A phenylalanine on a strand, with acidic side chains for neighbours, was the landmark of this site on the putative tyrosine-protein phosphatase OCA1 from Clavispora lusitaniae. The binder was a 117-residue nanobody, and residues are numbered sequentially along each chain, not by an antibody scheme. All structures and binding effects here were computed, not observed.

Target sequence: MSASQAEHSVDPLENQRQITRAPDRRIIPPLNFCPVEKQLYRSGQPSIINQSFLQQLHLKTILWLASEEPMEDFLDYCSAQNINIEFVGMINDYNYTNINPWDSLDERTIQNALELICNKENYPLLVCCGMGRHRTGAVIGCLRRLQGWNLASVSEEYRRFSGARGGRILVELLIESFDVSSVSSDPDKLPDFLKKSVHEKK

Starting nanobody: QVQLVESGGGLVQAGGSLRLSCAASGITVSDSYMAWYRQDPGKQRALVARISPDGRLRYDDSVKGRFTISRDNAKNTVHLQMNSLKPEDTAVYYCNALSRSGRGFYWGQGTQVTVSS

This is the structural model for those sequences.
């Protein structure tokens, strides 16, 4: 009964909590990992080898912009840790198995991603795509525009994470042309770093 | 709204079989990661079997060769065929979904499976 649970204290629970997967002695971040704002992170596609690193972030949500499916053992990790995965990059209009190399980010996908970022209930939040370069960079770039950054600073940040081949013109044009007023947000749920930037939207 | 409704649990003798079913509404099982999890008292839910949208299958090592996950896309239903049941298989079994078009993980209410010696 309830009182006897204290006497069997935590050995099975402690084993589950401590040894869901034994920590690797190495702490390995996902590719291209970087903090963006408090409790907001960006990276390439995480996998189970990043488990010890991700544990430190106490993630609530992973915003999944990659076209590749998460690895099966990573799905197990997320489920066990109550980490939600939001698939904004692979949208309802196309079959999951329909891999179109020209299927790029569109304004609706960015709007959906930013609406999630504008809700503090999703934090701590990781935004990721395959390598953390272009899809992630587009979303973070549009976030910086929402924050009121000048375009030079937005472009510099995007290019910093774009890898050796540099930025893509079409992604830079998408960021530059994105309509920041199109992003819906609940003022009561805004993360602190956005409250000043979104104040003028009534 | 997403609903997952499990059925098919119950009491069975060791060596017997059960077939669990999960009827889904509000999502499409063929576009979702559909799974069965089990929960033992005082433990976190553990994966038993999963079928991915592309049809790829995953099983916990303890059930390989004895359990089979399958889906019926026409009925929007997922099944777990549980053969050669052992007392260690006793647990609450939950249907789980991660829809590529929805938000996060969805869980059913659970169905009790009890395997007696």
């Amino acid at each position: 009964m309830s009182a006897s649970q204290a006497e069997h204290s935590v050995d099975p629970l402690e084993n589950q909590r401590q040894i869901t997967r034994a920590p690797d002695r190495r702490i390995i971040p996902p590719l291209n990992f970087c903090p963006v704002e408090k409790q907001l992170y960006r990276s390439g596609q995480p996998s189970i080898i990043n488990q010890s690193f991700l544990q430190q972030l106490h993630l609530k949500t992973i915003l999944w912009l990659a076209s590749e499916e998460p690895m099966e053992d990573f799905l197990d990790y997320c489920s066990a840790q109550n980490i939600n995965i939001e698939f904004v990059g692979m949208i309802n209009d196309y079959n999951y198995t329909n891999i179109n190399p020209w299927d790029s980010l569109d304004e609706r996908t960015i709007q959906n991603a930013l609406e999630l970022i504008c809700n503090k209930e999703n934090y701590p939040l990781l935004v990721c795509c395959g390598m953390g370069r272009h899809r992630t960079g587009a979303v973070i770039g549009c976030l910086r525009r929402l924050q009121g950054w000048n375009l030079a600073s937005v472009s510099e940040e995007y290019r910093r994470f774009s890898g050796a081949r540099g930025g893509r013109i079409l992604v830079e044009l998408l960021i530059e042309s994105f309509d920041v007023s199109s992003v819906s947000s609940d003022p009561d749920k805004l993360p602190d770093f956005l409250k000043k930037s979104v104040h003028e939207k009534k | 709204q997403v609903q997952l409704v499990e059925s098919g649990g119950g009491l069975v003798q060791a060596g017997g079989s059960l077939r669990l079913s999960c009827a889904a509404s509000g999502i499409t099982v063929s576009d979702s990661y559909m799974a069965w999890y089990r929960q033992d008292p005082g433990k976190q839910r553990a994966l038993v079997a999963r079928i991915s949208p592309d049809g790829r299958l995953r099983y916990d090592d303890s059930v390989k060769g004895r359990f089979t996950i399958s889906r019926d896309n026409a009925k929007n239903t997922v099944h777990l065929q549980m053969n050669s049941l052992k007392p260690e298989d006793t647990a609450v079994y939950y249907c789980n979904a991660l829809s590529r078009s929805g938000r996060g993980f969805y869980w059913g209410q659970g169905t009790q499976v009890t395997v007696s010696s």

The starting model set CDR2 and part of the framework against the target helix carrying E72, L75, D76 and S79, while CDR3 reached the strand bearing E86 and that phenylalanine, F87. Each step was compared with the reference, meaning the best design so far.

The first swap, R58→S in CDR2, gave a predicted loss in affinity. The arginine had rested against target E72 and formed a salt bridge with D76. The serine variant could not be placed reliably, so the loss of that bridge was only a likely explanation.

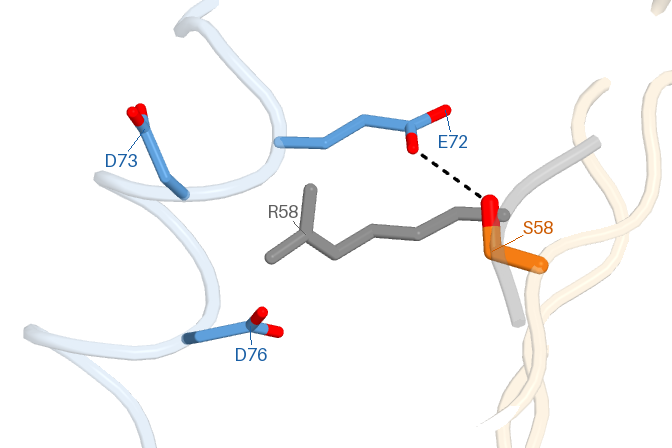
R58→S, with the old side chain in gray, the new one in orange, and target E72, D73 and D76 in blue. Each close-up shows one of several predicted models, with close polar atoms joined by dashes; the description keeps to bonds found in a majority of the models.

Making R100→V and S101→F together in CDR3 would probably have compromised binding severely. Binder R100 had paired with target E69, whereas S101 had no stable partner. Removing the charge was a plausible cause, but this step could not separate the two swaps.

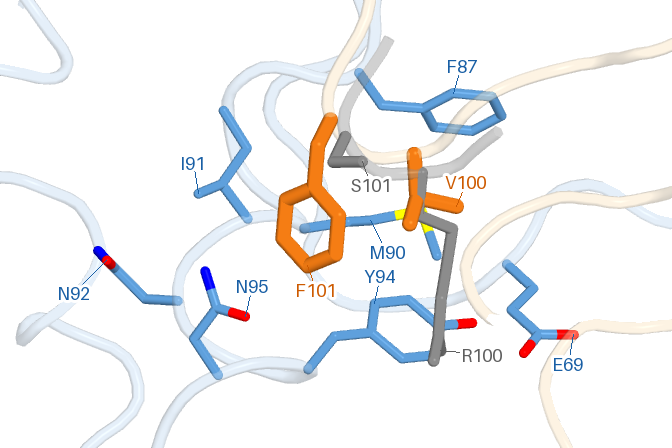
R100→V and S101→F, with target residues including E69, F87, I91 and Y94.

The binder bearing P53→R in CDR2 underperformed the reference in the prediction. The proline had only grazed target E69, and the variant had no dependable placement, so contacts explained little. An arginine might seem suited to an acidic neighbour, but perhaps the loop needed proline's rigidity.

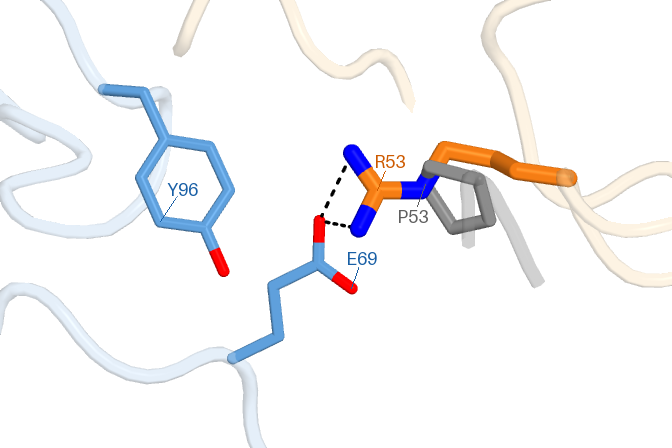
P53→R near target E69 and Y96.

With R50→Q in CDR2, modelled recognition of the target was far poorer than in the reference. The arginine had bridged both E72 and D76 on the target helix while lying against L75. Glutamine can form hydrogen bonds, but it is shorter and neutral, and probably could not serve both carboxylates.

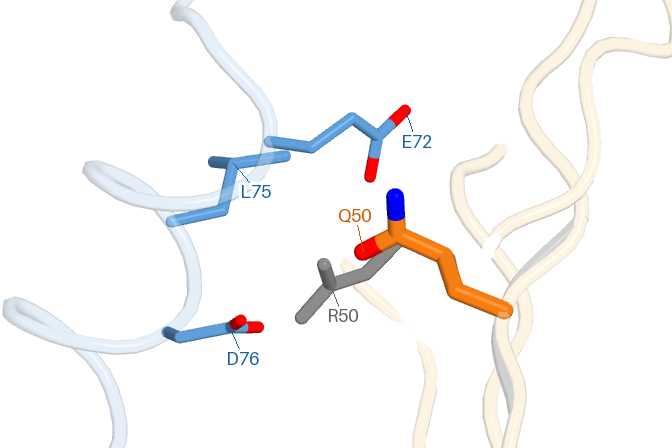
R50→Q laid onto the earlier design's pose, with target E72, L75 and D76.

Taken alone, R50→N was also expected to bind much less tightly than the reference. Asparagine has even less reach toward target E72 and D76. Neither amide gave a trustworthy complex, suggesting that polarity could not replace arginine's length and charge.

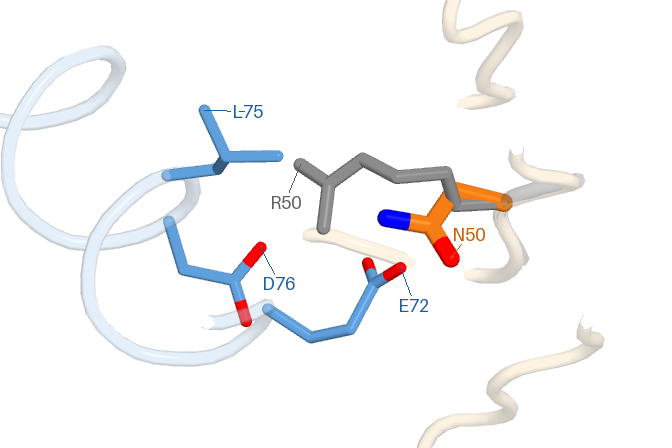
R50→N superposed on the earlier design's pose, beside target E72, L75 and D76.

Y33→H in CDR1 brought a loss in computed affinity. The tyrosine had hydrogen-bonded to target E69 and leaned against both E69 and L75. Histidine's contacts were uncertain, but its smaller ring may have been unable to do both jobs.

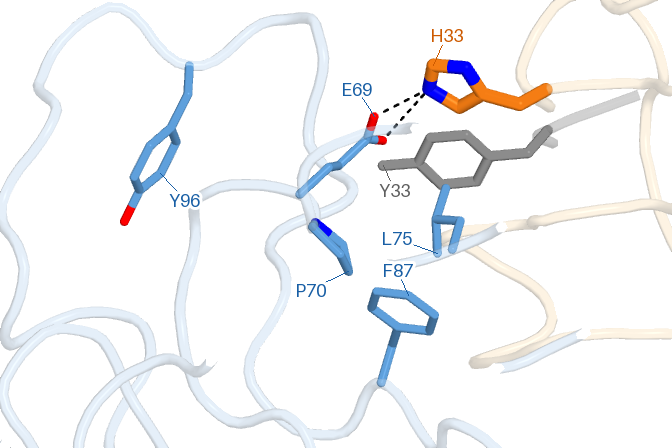
Y33→H among target E69, P70, L75, F87 and Y96.

Making S101→K in CDR3 would probably have left binding about the same. Neither serine nor lysine held a lasting contact with the target, so the added charge apparently found no partner. The starting design remained the reference.

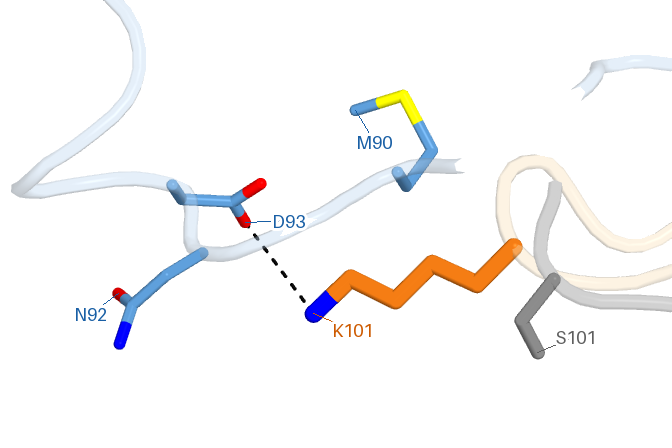
S101→K with target M90, N92 and D93.

The binder carrying R100→L was predicted to fall far short of the reference. Leucine could not reproduce the salt bridge to target E69, and no convincing binding mode emerged. Replacing this arginine was thus costly by itself, which made it the likelier culprit in the earlier double swap, although valine was never tried alone.

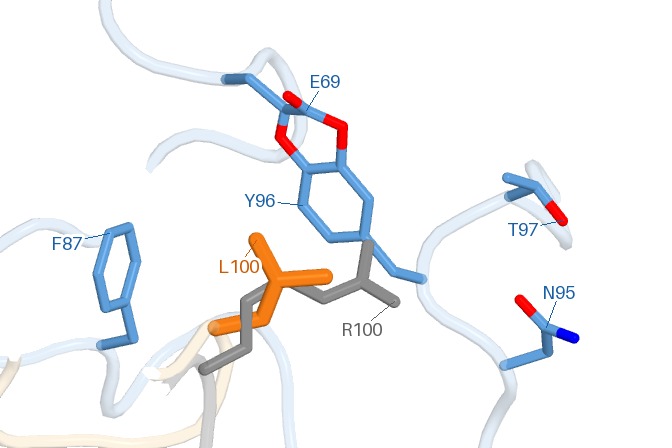
R100→L laid onto the earlier design's pose, with target residues including E69, F87 and Y96.

With D54→G in CDR2 and R103→H in CDR3, predicted recognition improved, and the pair entered the reference. Binder D54 had sat near the like charge of target E69, while glycine made no consistent contact. Binder R103 had packed against and salt-bridged target E86 and hydrogen-bonded to N122; histidine offered just a hydrogen bond to E86. Elsewhere, binder R100 settled against target F87, and binder S52 lost its hydrogen bond to target E72. Relief of repulsion was an attractive explanation, but neither swap was isolated.

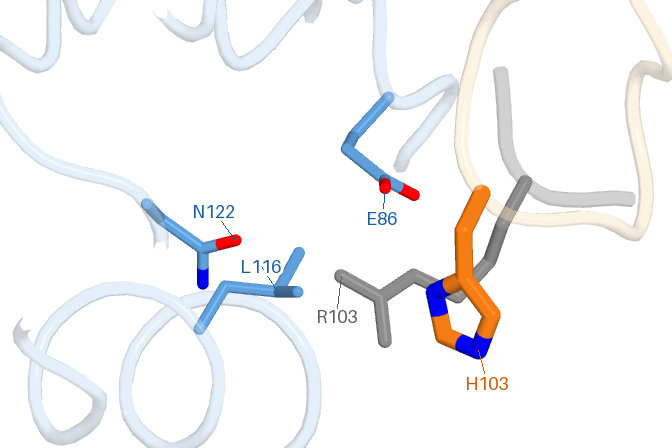
R103→H with target E86, L116 and N122.

On its own, G104→E in CDR3 was expected to bind far less tightly than this new reference. The glycine had just brushed target N84, I85 and E86. Glutamate may have crowded that strand, and its charge would hardly have suited E86.

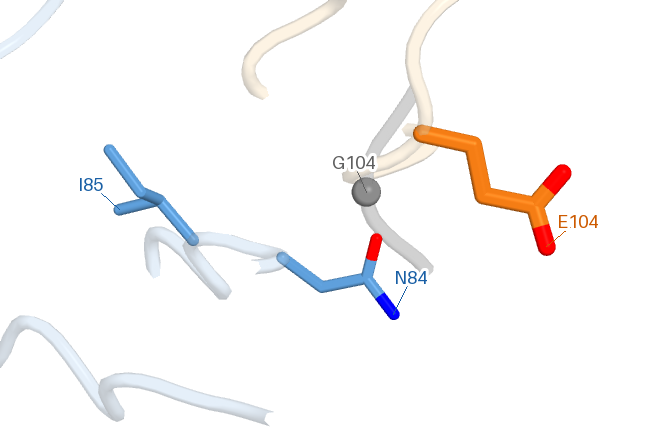
G104→E beside target N84 and I85.

G104→A likewise produced a large predicted loss in affinity. As with glutamate, the complex could not be modelled with confidence. Since even a methyl group was too much, the problem was probably limited room by the target strand or a backbone shape that favored glycine, more than charge.

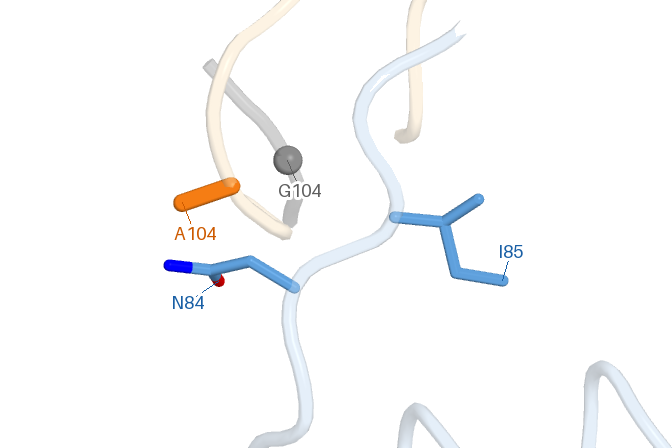
G104→A overlaid on the earlier design's pose, with target N84 and I85.

Introducing F105→G in CDR3 would probably have weakened binding greatly. The ring had covered C78 and S79 on the target helix. The variant's placement was unresolved, but glycine presumably gave up that packing and may have loosened the loop.

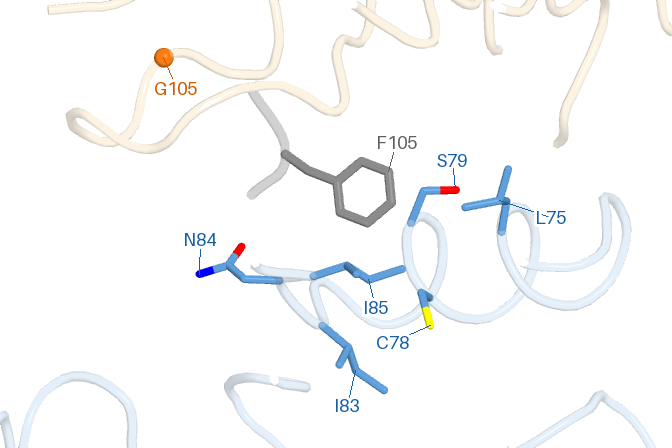
F105→G laid onto the earlier design's pose, with target residues including C78, S79 and N84.

The binder bearing F105→L outperformed the reference in the prediction and replaced it. Where phenylalanine had touched target C78 and S79, leucine lay against S79, N82 and N84, with a backbone hydrogen bond to N84. In the framework, binder Y37 gained packing against target S79, and binder W107 a hydrogen bond to target N82. A smaller hydrophobic side chain may have let the surfaces settle together while preserving bulk that glycine lacked.

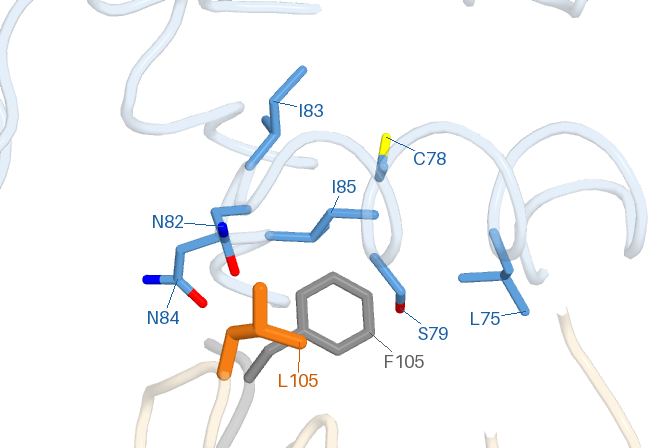
F105→L with target residues including C78, S79, N82 and N84.

With R56→T in CDR2 and L98→F in CDR3, computed recognition was far poorer than in the reference. Binder R56 had only skimmed target E72, while binder L98 had nestled against target I85 and F87. The larger ring may have overfilled that space, or the lost charge may have mattered. With no reliable complex and no single swaps, the blame could not be assigned.

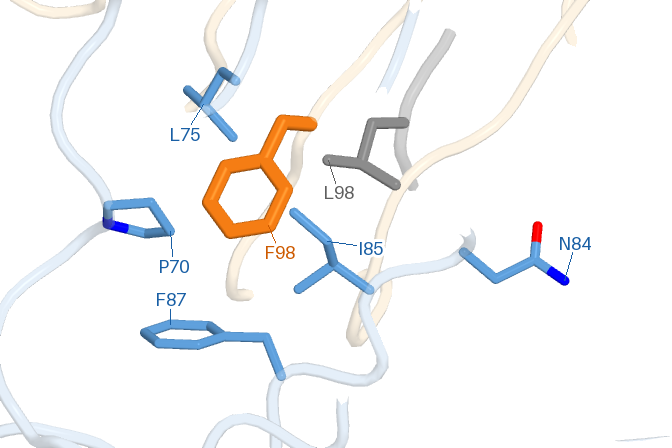
L98→F with target P70, L75, N84, I85 and F87.

By itself, H103→M was expected to bind much less tightly than the reference. Histidine had hydrogen-bonded to target E86, and methionine made no persistent contact. Since the original arginine had also engaged E86, the position seemed to need a hydrogen-bond donor.

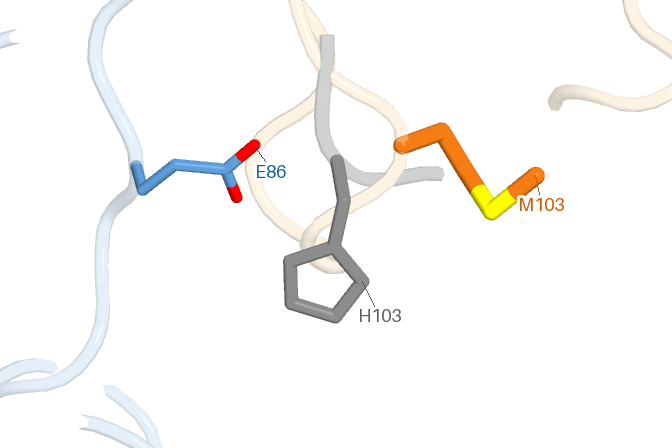
H103→M beside target E86.

R58→S, tried again on the reference now carrying G54, H103 and L105, gave a predicted gain in affinity and was kept. Serine still touched target E72 but gave up arginine's packing and salt bridge with D76. Binder Y37 gained a hydrogen bond to target D76, and binder L47 and R50 came to rest against target E72. Meanwhile, binder R50 lost its bridge to target D76, and binder L105 its contacts with target N84. These trades did not clearly explain the gain, but the reversal from the first step suggested that the intervening swaps had let the nanobody sit differently.

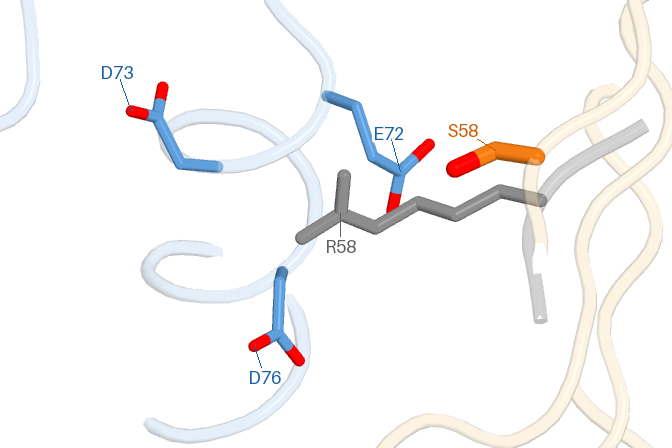
R58→S with target E72, D73 and D76.

That design, combining D54→G, R58→S, R103→H and F105→L, was the best overall. It was predicted to bind far better than the start, with a confidently modelled interface.

Final nanobody: QVQLVESGGGLVQAGGSLRLSCAASGITVSDSYMAWYRQDPGKQRALVARISPGGRLSYDDSVKGRFTISRDNAKNTVHLQMNSLKPEDTAVYYCNALSRSGHGLYWGQGTQVTVSS

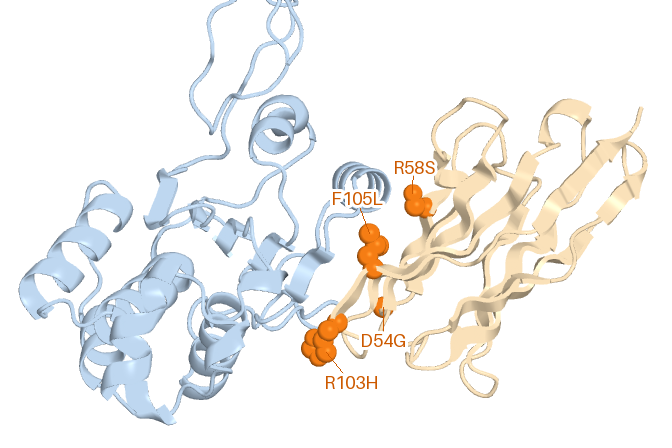
The whole final complex, with the target in pale blue, the binder in pale orange and the side chains that differ from the start as orange spheres.

The predictions favored a binder that met the target's acids with well-placed positive charges and hydrogen-bond donors. In the final model, binder R50 paired with target E72, binder Y33 and R56 engaged target E69, binder Y37 reached target D76, and binder H103 held target E86. Packing came from binder Y33, L98 and R100 around target F87, and from binder L105 and W107 around target S79.

On the nanobody, that meant keeping arginine at 50 and 100, tyrosine at 33, proline at 53, a donor at 103 and glycine at 104, with leucine the best of those tried at 105. Glycine at 54 was favored as part of a pair, and serine at 58 only in the later background. The models argued against neutral amides at 50, aliphatic residues at 100, methionine at 103, added bulk at 104 and stripping the side chain from 105.